Redesigning a Minibinder Against the Copper Chaperone PCu(A)C from *Sphingomonas*

The target is the copper chaperone PCu(A)C from *Sphingomonas*.

Target sequence: MMKPCLLALAAVAATSATMAPTGVQVSGWARPTVNGQSSAAAYLVIRNYGPGADRLVSVSSPAANMAGVHRSQISGGVARMRSAGSIVVPAGKMLAMAPGGLHVMLMGLRNPLRTGATLPLTVLFEHGGERQIRLPIQMNAPYDQPHGH

Starting binder sequence: MEVKKGKRYRIRFLLIESDSDAEKAIYVVLEDKDGNPVKAGVLMDINRKTPDIFTLDAKADQTLYLKVDPLSPDEFEVRIRID

Backbone model:
Amino acid sequence: MMKPCLLALAAVAATSATMAPTGVQVSGWARPTVNGQSSAAAYLVIRNYGPGADRLVSVSSPAANMAGVHRSQISGGVARMRSAGSIVVPAGKMLAMAPGGLHVMLMGLRNPLRTGATLPLTVLFEHGGERQIRLPIQMNAPYDQPHGH
Amino acid sequence: MEVKKGKRYRIRFLLIESDSDAEKAIYVVLEDKDGNPVKAGVLMDINRKTPDIFTLDAKADQTLYLKVDPLSPDEFEVRIRID
């Protein structure tokens, strides 16, 4: 009779202690206005930590009559300005707006946008829901923001 | 665009296609390879008749990247010429 008795030790599995960010997270910046202008640009960074793709449904601000996403593209000596179509951020991906690409256009500003203040935005995602954020108003992108070269 | 230290560059913007006859507003900036503006960007009101001009006096040999953003809600096209 063969009798090797092997006690199975239960291995204590170390659980991951660090919680990763979840869902869709939004940051960015807005440019100040000049000379009584009632329109301005803002540039969002959208990080999708969720398990599926998500879609930007709308952008609004109490500071403006309207807000929407627009796109520019230069090819063959022509800049083409288009309303952005569906803005989709795949699972685990980031979408960064920057001058010369995508931006939020704010129209009918109630007050000038001044450097050092913040711009309130409401951003709605199809699956991720609503985000209420405050963007810094400044001449250039924050140092830690992506740029598009 | 490649620029040479000490040269002046004029970039002309002319409205060529649009959904409407209204003037259009654009924001224009030149950036270096790291995404930093080489001078303050400008807002321009453009039309079909007279080009608006952005001028750069280059302070270094480098490659610059022209960025043009609309500030009008319409869809439109702008011709860009550099001389």

All structures and binding outcomes described here were computed; none was measured in an experiment.

1. The first trial placed tyrosine at binder position 69 in place of Asp69, on the sixth strand. The aspartate side chain hydrogen-bonded to the target's Tyr43 and to the backbone of its Gly100, and lay against Pro99 and His103. Predicted affinity fell sharply, so the starting design remained the current lead. Tyr69 settled against the target's His103 and Met105 without either hydrogen bond, and binder residues Glu31 and Asp32 lost their contacts with His149. A likely reason is that a bulky, uncharged ring could not stand in for a small, charged carboxylate.

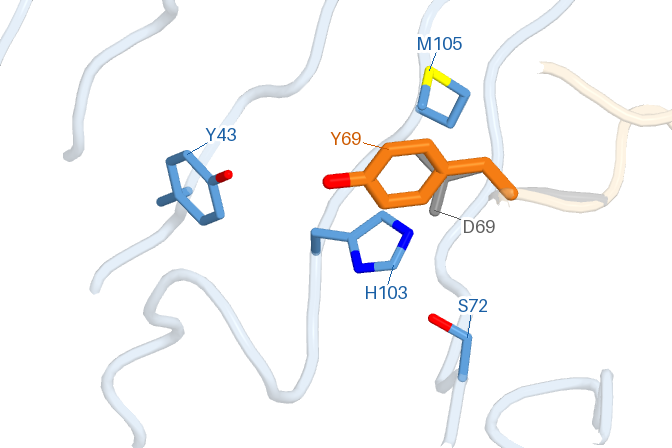
Tyrosine in place of Asp69, with the old side chain in gray, the new one in orange and the target's Tyr43, Ser72, His103 and Met105 in blue. Each close-up shows one of several predicted models, with close polar atoms joined by dashes; a bond that most other predictions lack is treated as absent in the text.

2. The second trial put glutamate in place of Lys33, in a binder loop. The lysine made only slight contact with the target's His147 and His149. Predicted affinity rose, and the swap was carried into the current lead. Glu33 still only grazed the two histidines. Elsewhere, binder Leu43 gained contact with the target's Val34, while Gly35 lost a backbone hydrogen bond to His149. The contacts explain little of the gain; a negative charge may simply suit the neighborhood of these histidines better than a positive one.

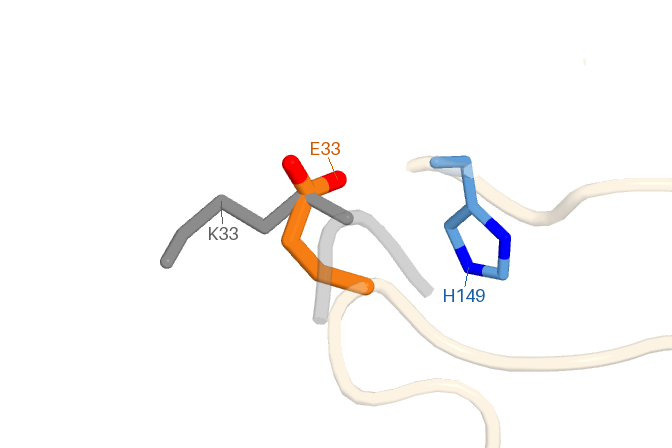
Glutamate in place of Lys33, shown with the target's His149.

3. Next came glutamine in place of Glu31, on the third strand, where the glutamate rested against the target's His149. Predicted affinity fell, and Glu31 was kept. Gln31 lost that contact and merely brushed the target's Pro99. Two hydrogen bonds from other binder residues also disappeared: Tyr27 to Arg31 of the target, and Lys67 to His149. Because glutamine is close to glutamate in size but carries no charge, the negative charge itself probably mattered.

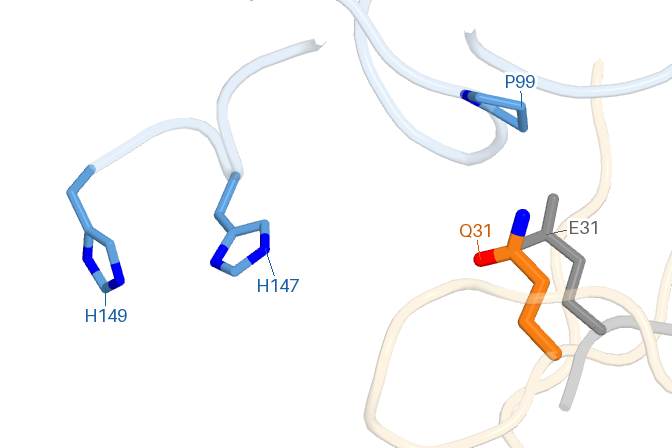
Glutamine in place of Glu31, shown with the target's Pro99, His147 and His149.

4. This trial combined lysine in place of Glu33 with tryptophan in place of Asp34. Both original side chains lay near the target's His147 and His149, touching them lightly. The pair lowered predicted affinity, leaving the current lead unchanged. Lys33 grazed only His149 and Trp34 only His147, while binder Leu43 lost its contact with Val34. Removing two negative charges beside the histidines may have been unfavorable. The trial does not divide the loss between the swaps, though lysine at position 33 had already ranked below glutamate on its own.

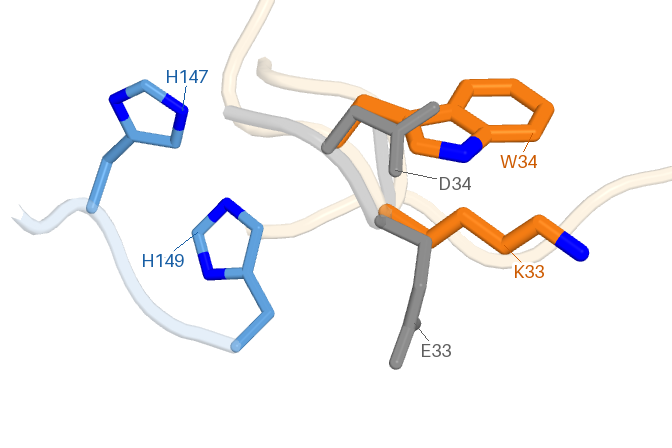
Lysine in place of Glu33 and tryptophan in place of Asp34, shown with the target's His147 and His149.

5. Two loop positions changed together: arginine in place of Asn36, and asparagine in place of Glu75. Asn36 had no lasting contact with the target, whereas Glu75 lay against Arg82 and its side chain hydrogen-bonded to the backbone of Ser83. Predicted affinity rose, and both swaps joined the current lead. Arg36 now reached the target's Tyr143, and Asn75 preserved both contacts of the old glutamate. Some packing by binder residues Glu31 and Leu43 was lost. The longer arginine side chain offers a plausible reason for the gain, but the pair was not tested separately.

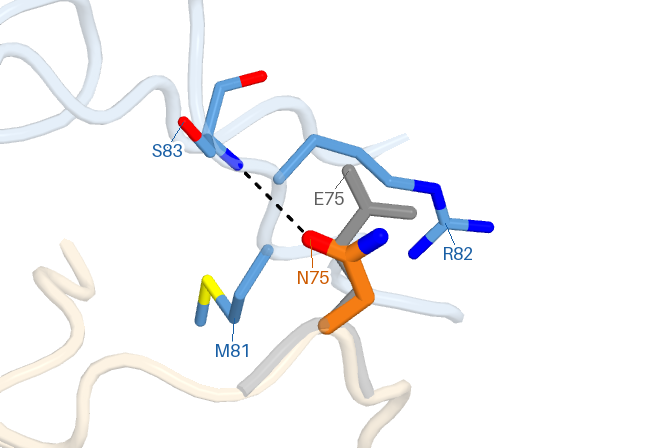
Asparagine in place of Glu75, shown with the target's Met81, Arg82 and Ser83.

6. Here tryptophan took the place of Tyr27, which lay against the target's Arg31, and leucine the place of Pro73, which touched Met107. Predicted affinity fell, and neither swap was retained. Trp27 kept its contact with Arg31, and Leu73 touched Met66, Met105 and Met107, so the new side chains do not themselves account for the decline. Hydrogen bonds from binder Glu31 to His149 and from the backbone of Pro70 to His103 were lost, which may have outweighed the added nonpolar contact.

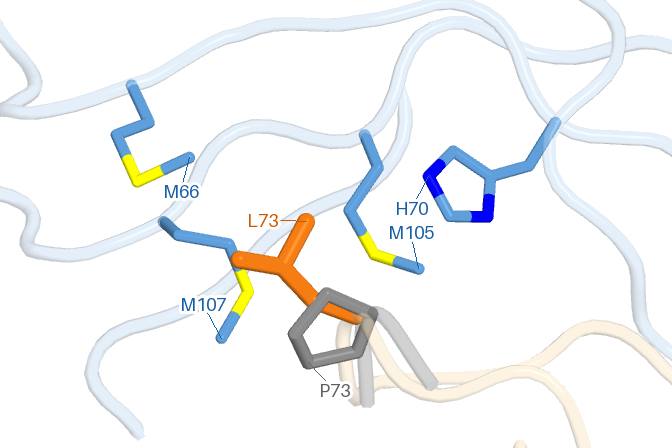
Leucine in place of Pro73, shown with the target's Met66, His70, Met105 and Met107.

7. Lysine in place of Leu71 was paired with aspartate in place of Asn75. Leu71 nestled against the target's Ser39 and Ala40; Asn75 held its contacts with Arg82 and Ser83. The result was a large drop in predicted affinity, and the current lead stood. Lys71 touched several residues from Gln37 to Ala41, as well as Met105, but all only lightly. Asp75 reproduced the asparagine's contacts. A charged, flexible lysine was probably a poor match for this small, uncharged patch, though the two swaps cannot be separated.

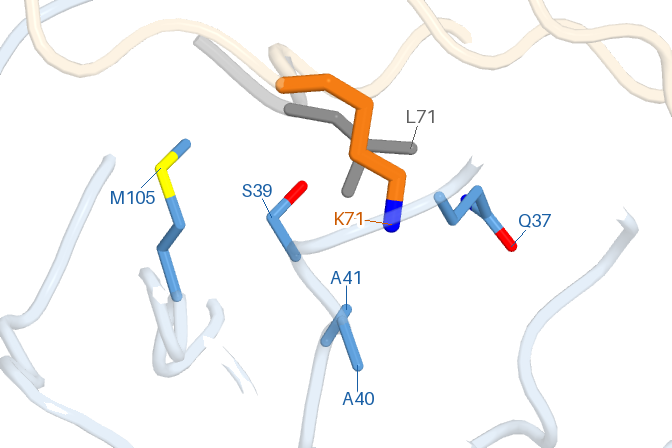
Lysine in place of Leu71, shown with the target's Gln37, Ser39, Ala40, Ala41 and Met105.

8. Leucine in place of Lys67 was tried with threonine in place of Leu71. Lys67 lay along the target's Pro99 and Gly100, and Leu71 again covered Ser39 and Ala40. Predicted affinity fell steeply, and both original residues stayed. Leu67 kept the lysine's packing. Thr71 formed a side-chain hydrogen bond to Gln37 and a backbone one to Ser39, but gave up the packing of leucine. That loss of nonpolar contact may have contributed; the separate effect of either swap is unknown.

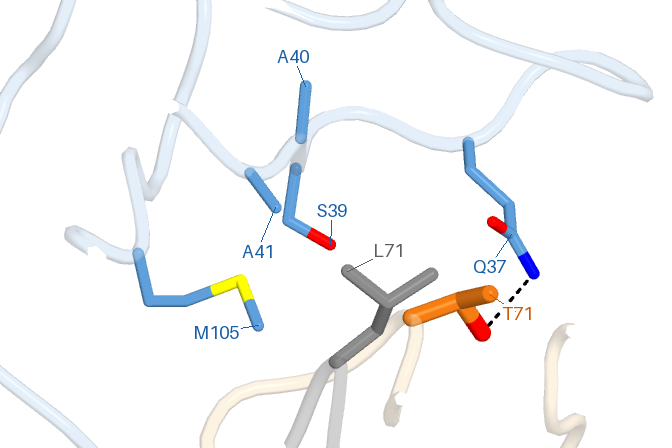
Threonine in place of Leu71, shown with the target's Gln37, Ser39, Ala40, Ala41 and Met105.

9. The next pair was glutamine in place of Lys67 and leucine in place of Pro70. Lys67 lay along Pro99 and Gly100, while Pro70 touched the target's Met81, His103 and Met105 and made a backbone hydrogen bond to His103. Predicted affinity fell, and the current lead was unchanged. Gln67 kept the old packing. Leu70 retained the bond to His103 and added another to Ser72, but its side chain turned to Ala79, Arg80 and Met81. Binder residues Glu31, Val68 and Leu71 each lost a contact, perhaps because the bulkier leucine disturbed its surroundings.

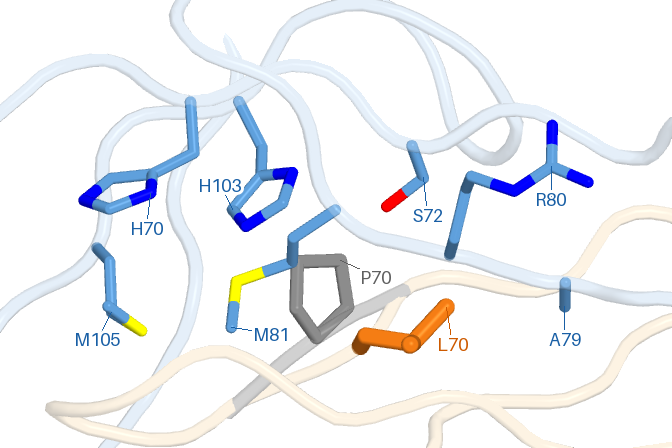
Leucine in place of Pro70, shown with the target's His70, Ser72, Ala79, Arg80, Met81, His103 and Met105.

10. Serine replaced Asp83, the last residue of the binder, which had no lasting contact with the target. Predicted affinity was essentially unchanged, and the swap was not adopted. Ser83 made no lasting contact either. The position is probably too remote from the target for its charge to matter much.

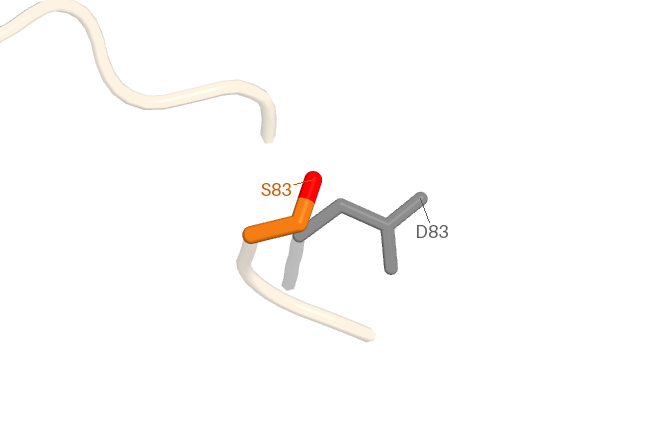
Serine in place of Asp83, with no target residue close enough to be drawn.

11. In this trial leucine stood in place of Tyr65, on the sixth strand, whose ring lay against the target's His149. Predicted affinity dropped by a large margin, and Tyr65 was kept. Leu65 had no lasting contact with the target, and binder Glu31 lost its hydrogen bond to His149. New packing by Leu43, Val68 and Ile80 did not make up the difference. Since this was the only swap, the loss can be assigned to it; leucine probably could not replace the aromatic contact with the histidine.

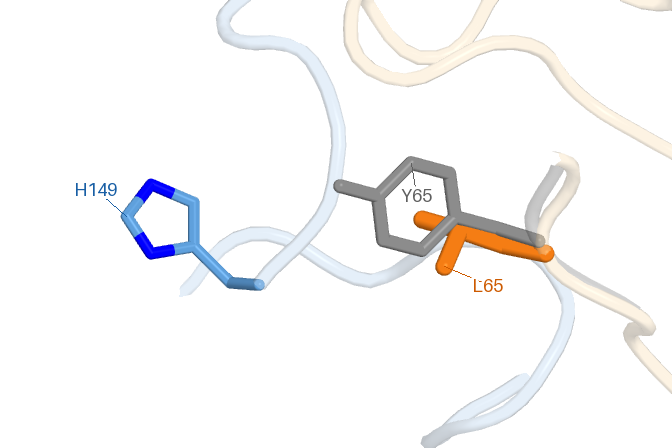
Leucine in place of Tyr65, shown with the target's His149.

12. Alanine was placed at two positions, in place of Pro37 and of Pro70. Pro37 made slight contact with the target's Asn140; Pro70 touched Met81, His103 and Met105 and held its backbone hydrogen bond to His103. Predicted affinity rose, and both swaps entered the current lead. Ala37 made a backbone hydrogen bond to Asn140. Ala70 kept the one to His103 and the contact with Met81, but lost the other packing. Backbone hydrogen bonds also appeared from binder Glu33 to His149 and from Asp34 to Gly148. Alanine restrains the backbone less than proline, which may have helped, but the swaps were not separated.

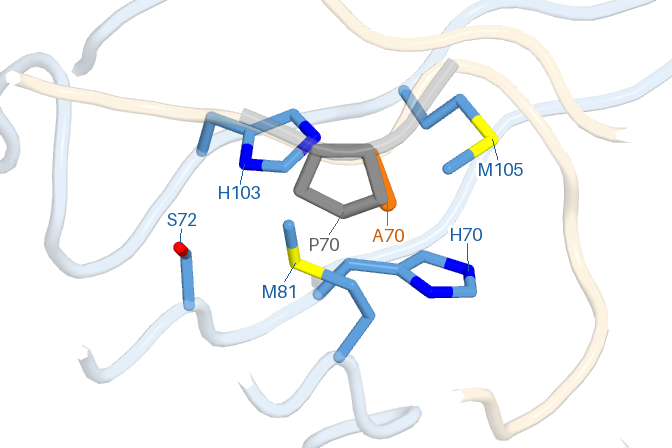
Alanine in place of Pro70, shown with the target's His70, Ser72, Met81, His103 and Met105.

13. On the seventh strand, glycine in place of Phe76 accompanied aspartate in place of Glu77. Phe76 covered the target's Met81 and made backbone hydrogen bonds to Met81 and Arg82; Glu77 lay against Val78 and Arg80 and formed salt bridges with Arg80 and Arg82. Predicted affinity hardly moved, and the current lead was retained. Gly76 kept the backbone bonds but not the packing, and Asp77 kept only the salt bridge with Arg82. Binder residues Lys24, Ile26 and Val78 moved onto Met81, which may have offset the losses.

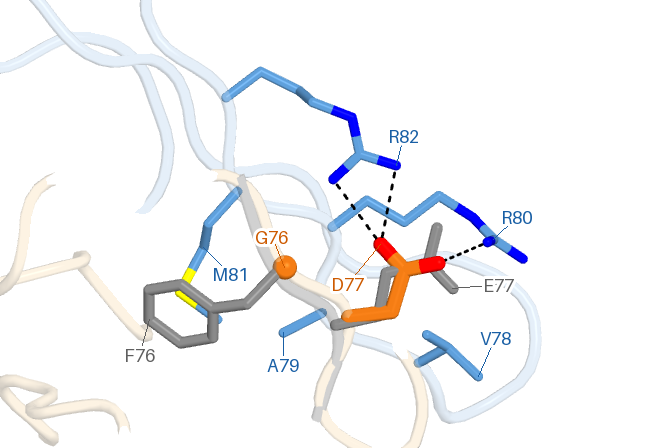
Glycine in place of Phe76 and aspartate in place of Glu77, shown with the target's Val78, Ala79, Arg80, Met81 and Arg82.

14. Valine in place of Leu71 was combined with histidine in place of Glu77. Leu71 covered Ser39 and Ala40 and made a backbone hydrogen bond to Ser39, while Glu77 held its two salt bridges. Predicted affinity fell, and neither swap was kept. Val71 touched only Ser39, and His77 still lay against Val78 and Arg80 but had no salt bridge. The backbone bonds from binder Glu33 and Asp34 also vanished. Losing a negative charge beside two arginines is one likely cause, though the shorter valine may share in it.

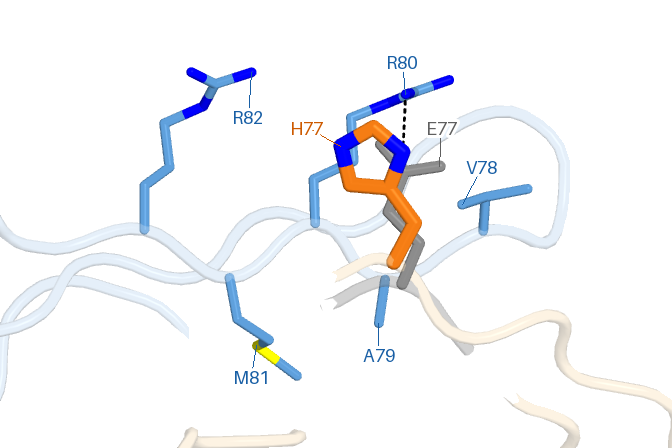
Histidine in place of Glu77, shown with the target's Val78, Ala79, Arg80, Met81 and Arg82.

15. Neighboring positions changed here: glycine in place of Val68 and glutamate in place of Asp69. Val68 packed against the target's Ile74, Ala79 and Met81 and made a backbone hydrogen bond to Ser72; Asp69 kept the contacts described in the first trial. Predicted affinity fell, leaving the current lead in place. Gly68 kept only its backbone bond. Glu69 gained a salt bridge with Arg31 and still bonded to Tyr43, but lost the bond to the backbone of Gly100. The missing valine side chain may explain part of the decline, which the pair leaves undivided.

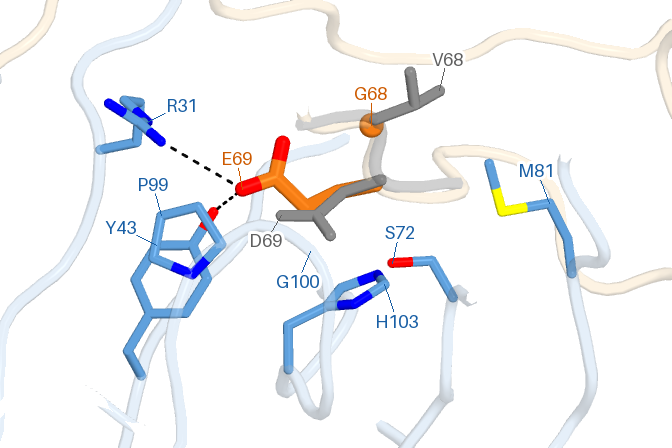
Glycine in place of Val68 and glutamate in place of Asp69, shown with the target's Arg31, Tyr43, Ser72, Met81, Pro99, Gly100 and His103.

16. Asparagine in place of Arg36 was tried with phenylalanine in place of Ala70. Arg36 lay against the target's Asn140, Tyr143 and His147, and its side chain hydrogen-bonded to the backbone of Ala141; Ala70 touched Met81 and held the backbone bond to His103. Predicted affinity fell sharply, and both swaps were rejected. Asn36 only grazed Asn140 and His147. Phe70 spread over Ala79, Arg80 and Met81 and kept the bond to His103, yet binder residues Val68, Leu71 and Asn75 each lost packing. The shorter side chain at 36 and the bulk at 70 are both plausible causes.

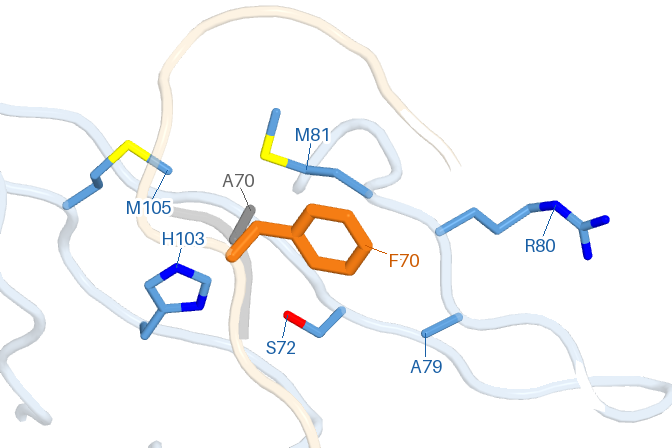
Phenylalanine in place of Ala70, shown with the target's Ser72, Ala79, Arg80, Met81, His103 and Met105.

The overall best was the design reached in trial 12, carrying Glu33, Arg36, Ala37, Ala70 and Asn75. Its predicted affinity was far above that of the starting design.

Final binder sequence: MEVKKGKRYRIRFLLIESDSDAEKAIYVVLEDEDGRAVKAGVLMDINRKTPDIFTLDAKADQTLYLKVDALSPDNFEVRIRID

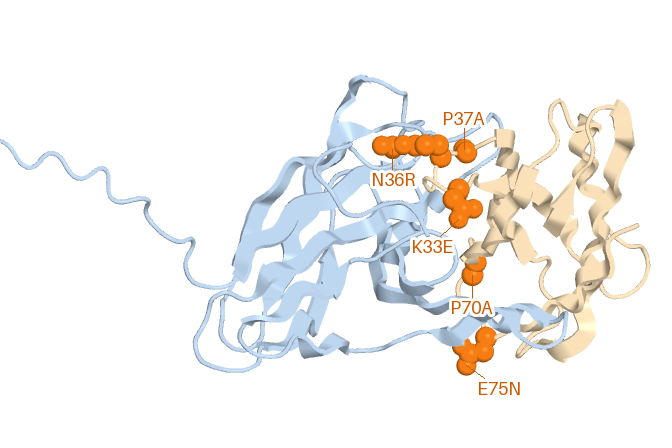
The whole final complex, with the target in pale blue, the binder in pale orange and the side chains that differ from the start as orange spheres.

What this target wants from a binder

The predictions favor negative charge and an aromatic ring around the target's His147 and His149. Glutamate at binder positions 31 and 33 and tyrosine at 65 each have support from a trial of a single swap. Nearby, a long arginine at 36 is favored for reaching Asn140, Tyr143 and His147, although it was always tested alongside another swap.

Aspartate at 69 is the best-supported choice beside Tyr43 and Gly100: tyrosine alone was much worse, and glutamate fared worse in a pair. At 77, a negative charge facing Arg80 and Arg82 appears useful; aspartate was tolerated in a pair, while histidine was part of a decline.

Leucine at 71 suits the small patch at Ser39 and Ala40. Lysine, threonine and valine there all accompanied losses, but never alone. Valine at 68 likewise appears worth keeping for its nonpolar contacts. Position 70 seems to want a small residue: alanine was part of a gain, whereas leucine and phenylalanine were part of declines.

The predictions therefore advise against removing negative charge near the histidines, putting lysine in the Ser39 patch, or adding bulk at 70. Where swaps were paired, these lessons remain provisional until each is tested alone.